# Substitutions in a nanobody against a PRC-barrel protein

The target is a PRC-barrel domain-containing protein from a Chloroflexota bacterium, possibly a single domain of it: MVGDRMFEDETSVAWRAMPRHAPVVGADGAEIGTAETLLADDDEDIFHGIVLKRKPGGEKVEIPARRITRITTRRVVTDLGPSDAQALPAYKEK

The starting binder is a nanobody (VHH): QVQLQESGGGLVQAGGSLRVSCAASGRTSSINIMAWFRQAPGKEREFLAAMRSERYADYGDSVRGRFTISRDYAKNSVDLQLDGLRPEDTAVYYCAAARPINPELTPEDFDYWGQGTQVTVSS

Predicted starting complex, target first:
Amino acid sequence: MVGDRMFEDETSVAWRAMPRHAPVVGADGAEIGTAETLLADDDEDIFHGIVLKRKPGGEKVEIPARRITRITTRRVVTDLGPSDAQALPAYKEK
Amino acid sequence: QVQLQESGGGLVQAGGSLRVSCAASGRTSSINIMAWFRQAPGKEREFLAAMRSERYADYGDSVRGRFTISRDYAKNSVDLQLDGLRPEDTAVYYCAAARPINPELTPEDFDYWGQGTQVTVSS
């Protein structure tokens, strides 16, 4: 119930429609960075997660799909607390 | 394709507890949401609970505070703990799974369904 109240006026979208550079928020609604890249297998219809560019610092880390609660036309909502957000694995660029 | 199999239903006295479980197999990597619904005779299928993400669950108003959903991502399973059972909880309990990350919590938005498990609560 509580998570639905945050951003309840925003329209939910499928993961393929994630906004470019969408703000990513933690469980408390605070912005933790921006969504830079979908981690997905389009051919198999599998959503693995996203690449987060941290705010501040700009480090790129991965957020797995199981921690993403909702994607809207405006943002990505996660269930990450502060300690969870700090423990995310680094993203290696190819 | 995903297959869902419920278990744990049965007969229980009013005020009692029961735990129903659902195991997913097949293309489970494509599943983002797992949920429980129920259907009593002559009624529409009713949303009970969904794991929206690892640490966030949604509950229907009729069961909030009495039922608890949990999901094991490694085992691809979802359980529903049913506490404080009442005769009006008598229904077939269905496990459901959705590929979208943001389904409306109505039956129409779920892609896969189990066969259901009967829960009967005697007065």
């Amino acid at each position: 119930m509580v998570g639905d109240r945050m951003f309840e006026d925003e329209t939910s979208v499928a993961w393929r429609a994630m906004p470019r550079h969408a703000p990513v928020v933690g469980a408390d609604g605070a912005e933790i960075g921006t969504a830079e890249t979908l981690l997905a297998d389009d051919d198999e219809d599998i959503f693995h997660g996203i690449v987060l560019k941290r705010k501040p610092g700009g480090e790129k880390v991965e957020i797995p799909a199981r921690r993403i609660t909702r994607i809207t036309t405006r943002r990505v909502v996660t269930d990450l607390g502060p300690s969870d957000a700090q423990a995310l694995p680094a993203y290696k660029e190819k | 394709q995903v297959q869902l199999q419920e278990s744990g239903g049965g007969l229980v006295q009013a005020g009692g507890s029961l735990r129903v479980s659902c195991a997913a197999s097949g293309r489970t990597s494509s599943i983002n949401i797992m949920a429980w619904f129920r259907q009593a005779p002559g009624k529409e299928r009713e949303f009970l609970a969904a794991m929206r993400s690892e640490r966030y669950a949604d509950y229907g108003d009729s069961v909030r505070g009495r039922f608890t959903i949990s999901r094991d991502y490694a085992k691809n399973s979802v359980d529903l703990q049913l506490d404080g059972l009442r005769p009006e909880d008598t229904a077939v309990y269905y496990c459901a799974a959705a590929r979208p990350i943001n389904p409306e919590l109505t039956p129409e938005d779920f892609d896969y369904w189990g066969q259901g498990t009967q829960v009967t609560v005697s007065s």

Numbering runs sequentially along each chain, without an antibody numbering scheme. Structures and binding effects here are computational predictions, not experimental measurements.

On the target, the site includes an acidic stretch at E44 and D45, the neighboring hydrophobic I46 and F47, the segment from R66 to I71, and D79, D84 and residues near the N-terminus. Each step is compared with the reference, the best design up to that point.

## Step 1: D58I

Problem: Is tighter or looser binding predicted after D58I?

Solution: Tighter, so I58 enters the reference. This CDR2 position only grazes target D4, before and after. Removing an acid near another acid may help, though the local contacts explain little. Elsewhere, binder I101 trades target I68 for W15, and binder N102 loses contact with R70 and a backbone hydrogen bond to I71.

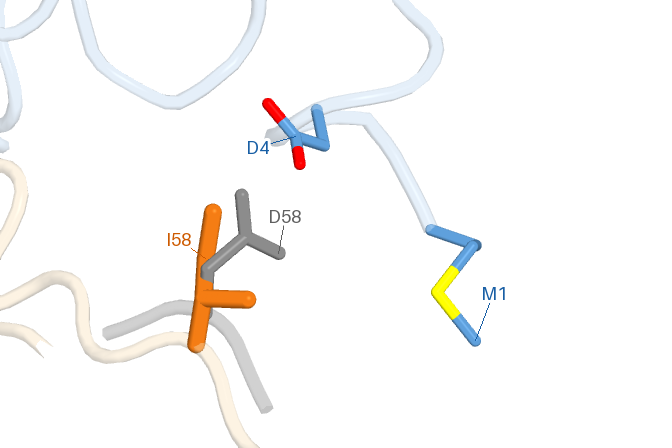
D58I near target M1 and D4, with the old side chain gray, the new one orange and target residues blue. These views use one predicted model apiece and draw its polar contacts as dashes; the discussion ignores those that don't recur across predictions.

## Step 2: R99Y

Problem: Is the R99Y variant predicted to strengthen or weaken binding?

Solution: To weaken it greatly. In CDR3, R99 forms a salt bridge with target D45. The tyrosine variant cannot be placed reliably on the target, plausibly because a neutral ring cannot replace that charge pair.

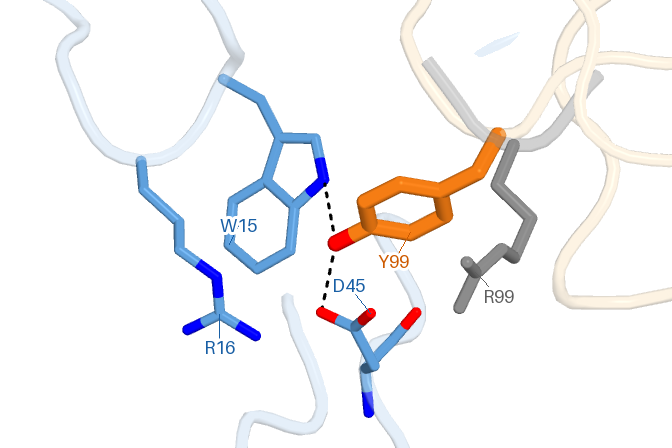
R99Y with target W15, R16 and D45.

## Step 3: S53G

Problem: Is the modelled effect of S53G on affinity enhancing, neutral or detrimental?

Solution: Strongly detrimental. CDR2 residue S53 rests against target R67 and T69 and hydrogen-bonds to T69 and D79. Glycine has no hydroxyl and makes a loop more flexible, either of which could explain why no dependable complex emerges.

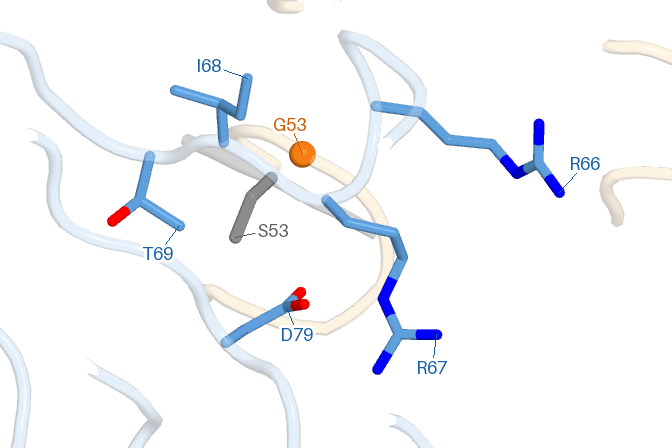
S53G with target R66, R67, I68, T69 and D79.

## Step 4: S29E

Problem: Relative to the reference, would S29E be expected to raise or lower binding?

Solution: Lower it, most likely. Both side chains at this CDR1 position lie against target I46, but glutamate may suit a hydrophobic neighbor near E44 and D45 poorly. Binder R27 also loses its hydrogen bond to the E44 backbone, and binder I101 leaves W15.

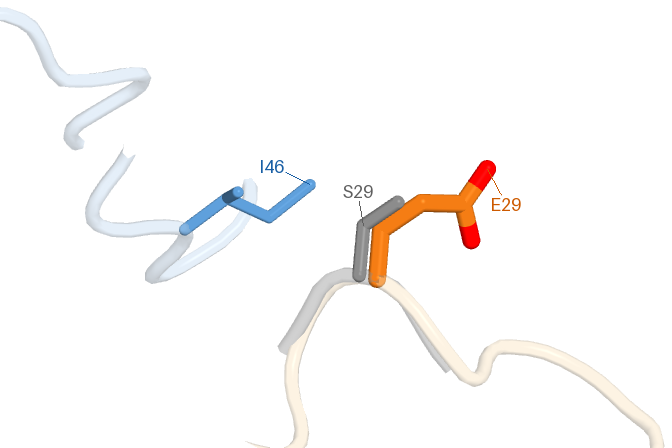
S29E beside target I46.

## Step 5: N32D

Problem: Is this binder improved by N32D?

Solution: It appears not; predicted binding worsens sharply. N32 in CDR1 just brushes target W15 and F47, and the variant's placement is uncertain. Such light contact explains little, although a charge beside aromatic rings may be costly to shield from water.

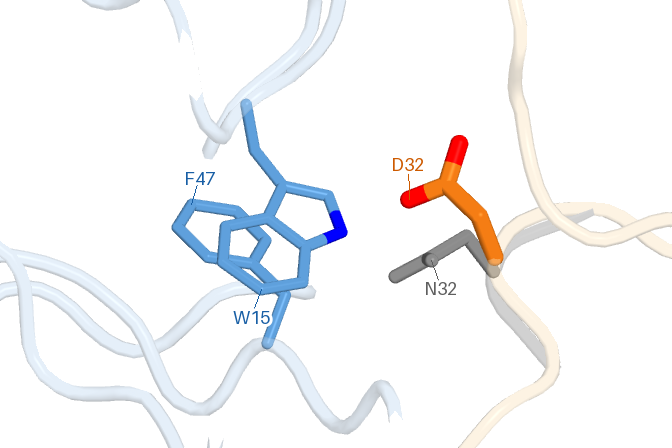
N32D, laid onto the earlier design's pose, with target W15 and F47.

## Step 6: R55T

Problem: Tighter or looser predicted binding after R55T?

Solution: Much looser. R55 in CDR2 lies along target R67 and D79 and makes a salt bridge with D84. Threonine keeps the backbone hydrogen bond to D79 and adds a side-chain bond, but loses the packing and the bridge, while binder I101 slips off W15. Arginine's reach and charge seem to outweigh any repulsion from R67.

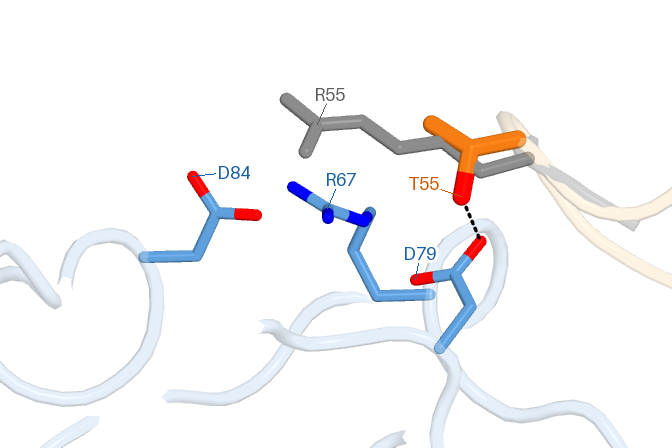
R55T with target R67, D79 and D84.

## Step 7: R52Y

Problem: Should R52Y strengthen or weaken predicted binding?

Solution: Weaken it, by a wide margin. CDR2 residue R52 pairs with target D4 in a salt bridge, and tyrosine yields no trustworthy binding arrangement. The lost charge is a likely cause, and the rigid ring may also fit badly.

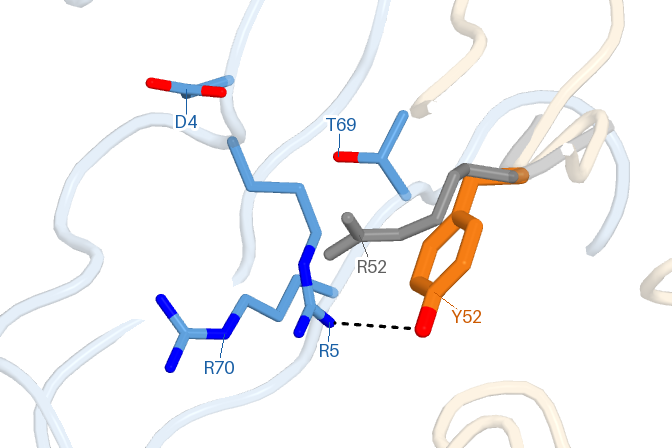
R52Y with target D4, R5, T69 and R70.

## Step 8: E54A

Problem: How would you classify the computed effect of E54A on affinity?

Solution: Highly detrimental. E54 in CDR2 nestles against target R66 and R67, forms a salt bridge with R66, and hydrogen-bonds through its backbone to R66 and D79. Alanine could in principle keep the backbone bonds, so the unresolved placement of this variant suggests that the acidic side chain matters.

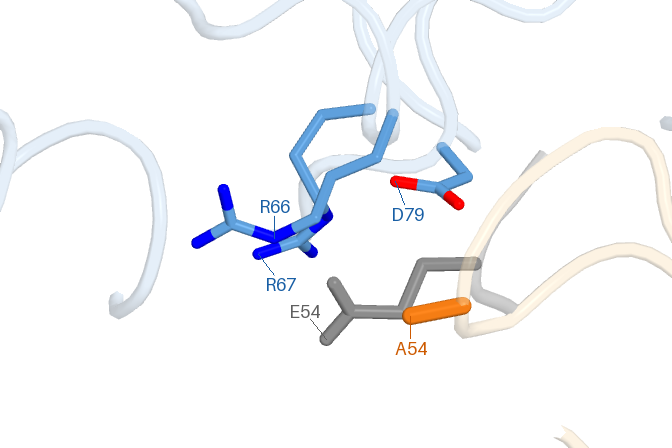
E54A, superimposed on the earlier design's pose, with target R66, R67 and D79.

## Step 9: I58K

Problem: Would I58K be expected to raise or lower binding?

Solution: Lower it considerably. Where isoleucine skims target D4, lysine forms a salt bridge with it. Binder N102 regains R70, and binder I101 loses W15. These contacts do not explain so large a drop, but they show that a new charge pair need not improve a design.

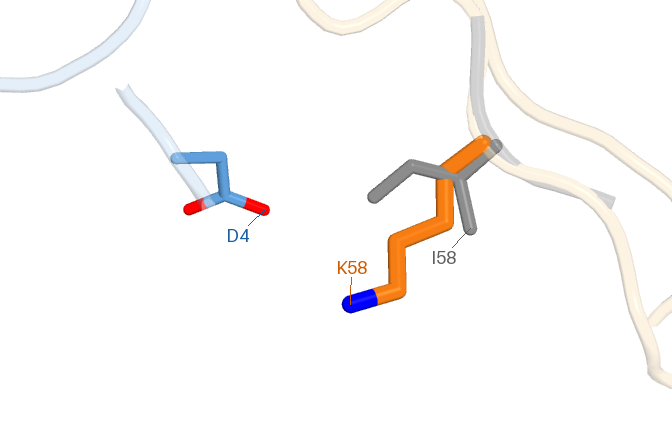
I58K beside target D4.

## Step 10: Y56G

Problem: Does Y56G improve the binder?

Solution: Apparently not; modelled binding is far worse. Y56 in CDR2 sits against target D4 and T69 and hydrogen-bonds to D4. Glycine removes both ring and hydroxyl, probably leaving a gap, and the variant finds no convincing position.

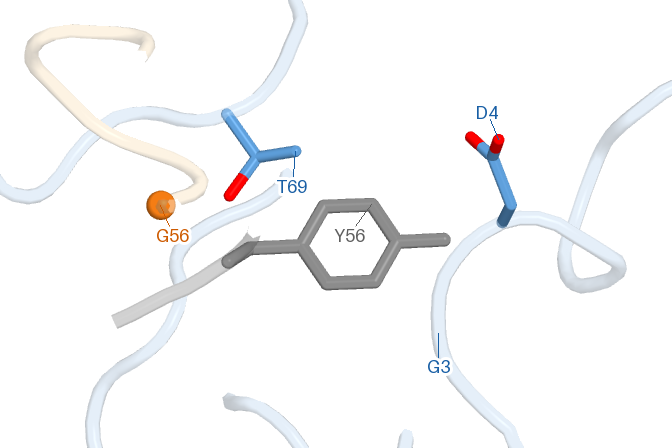
Y56G, laid onto the earlier design's pose, with target G3, D4 and T69.

## Step 11: S30A+E54Q

Problem: Is predicted binding tighter or looser after S30A+E54Q?

Solution: Far looser, with no reliable model of the complex. S30 in CDR1 has only glancing contact with target E44, D45 and I46. At binder position 54, glutamine keeps glutamate's shape but lacks the charge that pairs with target R66. That fits the E54A result, though the two substitutions cannot be separated here.

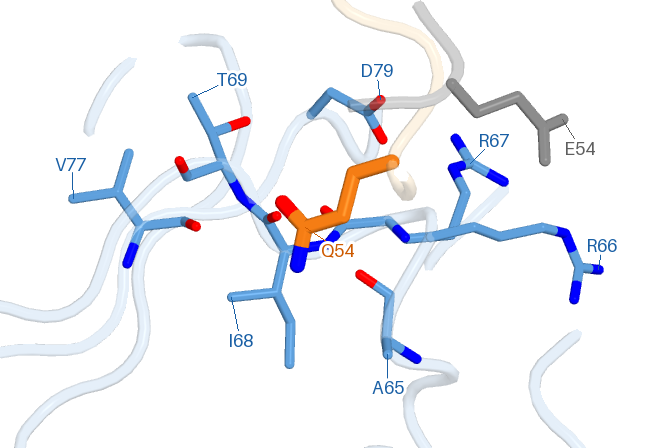
E54Q, placed on the earlier design's pose, with target residues including R66, R67 and D79.

## Step 12: S53D+R55H

Problem: Is the S53D+R55H variant predicted to strengthen or weaken binding?

Solution: To weaken it severely, and its position on the target is in doubt. Aspartate puts a negative charge where serine bonds to target T69 and D79. Histidine is shorter than arginine and mostly neutral, so it is unlikely to keep the bridge to target D84. Either or both could be responsible.

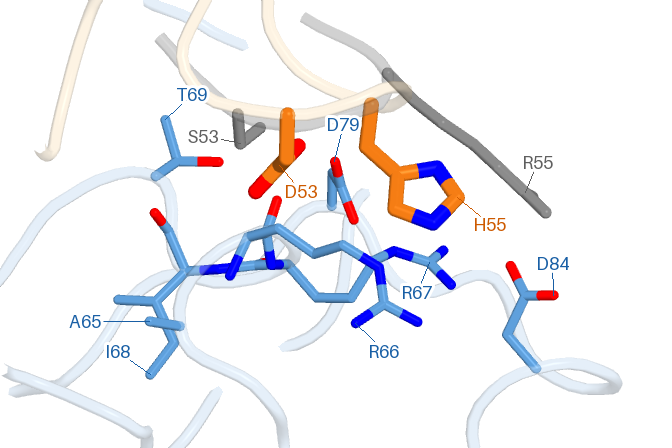
S53D+R55H, laid onto the earlier design's pose, with target residues including R67, T69, D79 and D84.

## Step 13: I58G

Problem: Is I58G predicted to be enhancing, neutral or detrimental?

Solution: Markedly detrimental. The faint contact with target D4 disappears. Binder Y56 gains contact with D79, but binder R64 nears the like-charged target R5, and the binder loses its R27 bond to the E44 backbone, S29 contact with I46 and S53 bond to T69. Since isoleucine outperforms aspartate, lysine and glycine, its hydrophobic bulk may help hold CDR2 in shape.

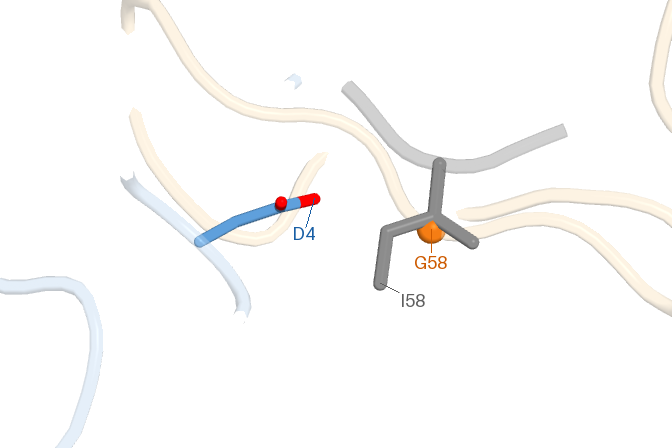
I58G beside target D4.

## Step 14: S30E+R52I

Problem: Against the reference, should S30E+R52I raise or lower predicted binding?

Solution: Lower it steeply, and no credible binding mode emerges. Glutamate brings an acid toward target E44 and D45, while isoleucine cannot form the salt bridge to target D4. The latter echoes R52Y, but neither substitution is tested alone.

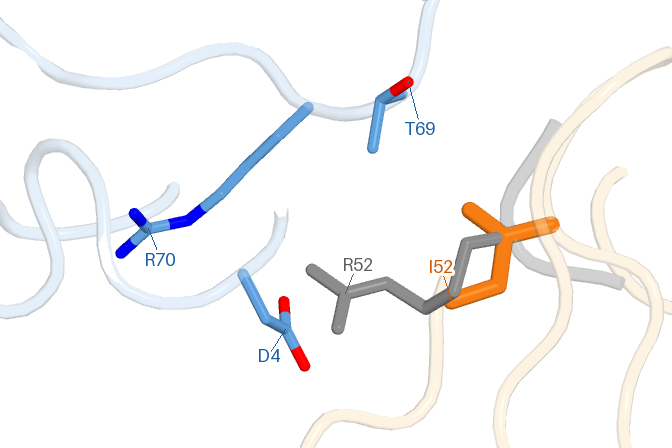
R52I, superimposed on the earlier design's pose, with target D4, T69 and R70.

## Step 15: R27H

Problem: Is this binder improved by R27H?

Solution: It appears not; predicted binding stays about the same, and R27 is kept. Histidine at this CDR1 position loses the salt bridge to target E44, but retains the bond to its backbone and leans against E44 and I46. Binder N102 also recovers its R70 contact and I71 bond. These gains may offset the lost charge.

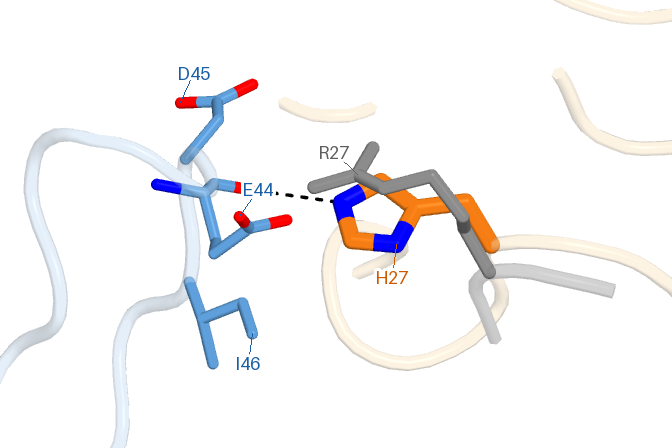
R27H with target E44, D45 and I46.

## Step 16: S30V

Problem: Tighter or looser modelled binding after S30V?

Solution: Tighter, and V30 joins I58 in the reference. Like serine, valine only brushes target E44, D45 and I46, so direct contacts give no clear reason. Farther away, binder N102 regains R70 and its bond to the I71 backbone, but that also happens with R27H without a net benefit. A branched side chain might steady CDR1.

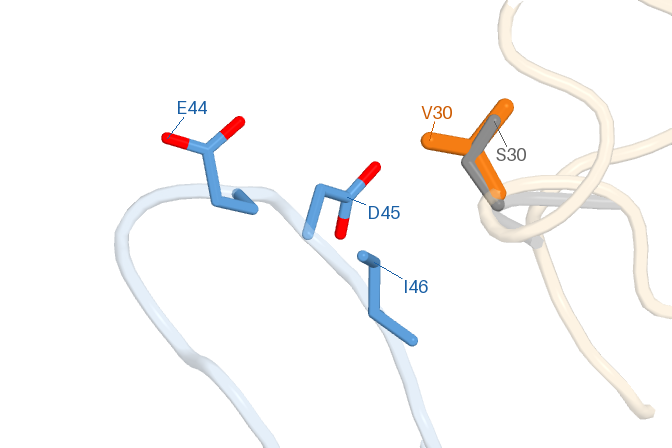
S30V with target E44, D45 and I46.

## Step 17: S29G+P103I

Problem: Is S29G+P103I predicted to strengthen or weaken binding?

Solution: To strengthen it, and both substitutions are kept. Glycine eases away from target I46, while CDR3 position 103 makes no lasting target contact as proline or isoleucine. Binder V30 now presses against D45, and R52 sits snugly against D4 in a salt bridge. Binder I101 loses F47, and N102 loses R70 and its bond to the V13 backbone. The loops may be settling differently, but neither substitution can be credited alone.

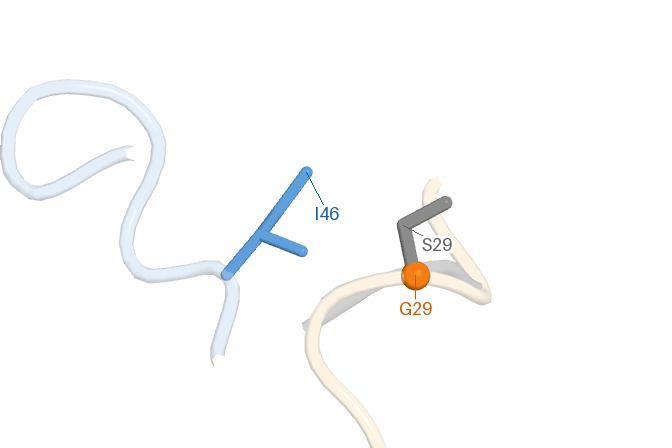
S29G beside target I46.

## The final design

The best design carries S29G+S30V+D58I+P103I. It is predicted to bind far better than the start, and its interface is modelled with confidence.

Its sequence is: QVQLQESGGGLVQAGGSLRVSCAASGRTGVINIMAWFRQAPGKEREFLAAMRSERYAIYGDSVRGRFTISRDYAKNSVDLQLDGLRPEDTAVYYCAAARPINIELTPEDFDYWGQGTQVTVSS

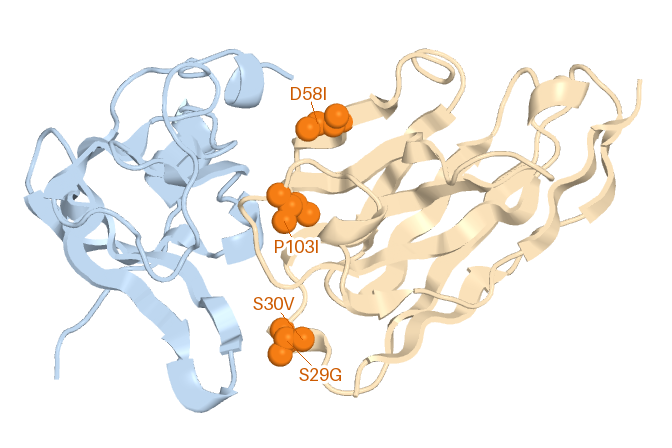
The whole final complex, with the target pale blue, the binder pale orange and side chains that differ from the start as orange spheres.

## What this target wants

The predictions favor an intact CDR2 core. That means positive, long side chains at R52 and R55 for target D4 and D84, a small hydroxyl at S53 for T69 and D79, an acid at E54 for R66, and an aromatic Y56 against T69 and the N-terminus. In CDR3, they favor a positive R99 for target D45. Binder I101 covers W15 and I71, and N102 lies along S12 to A14, though neither is varied.

At the margins, they favor hydrophobic I58, which ends up against target M1, V30 beside D45, and G29 together with I103. Binder position 27 accepts arginine or histidine. They argue against acids at binder positions 29 and 32, charged residues or glycine at 58, and stripping the core of its charges or side chains.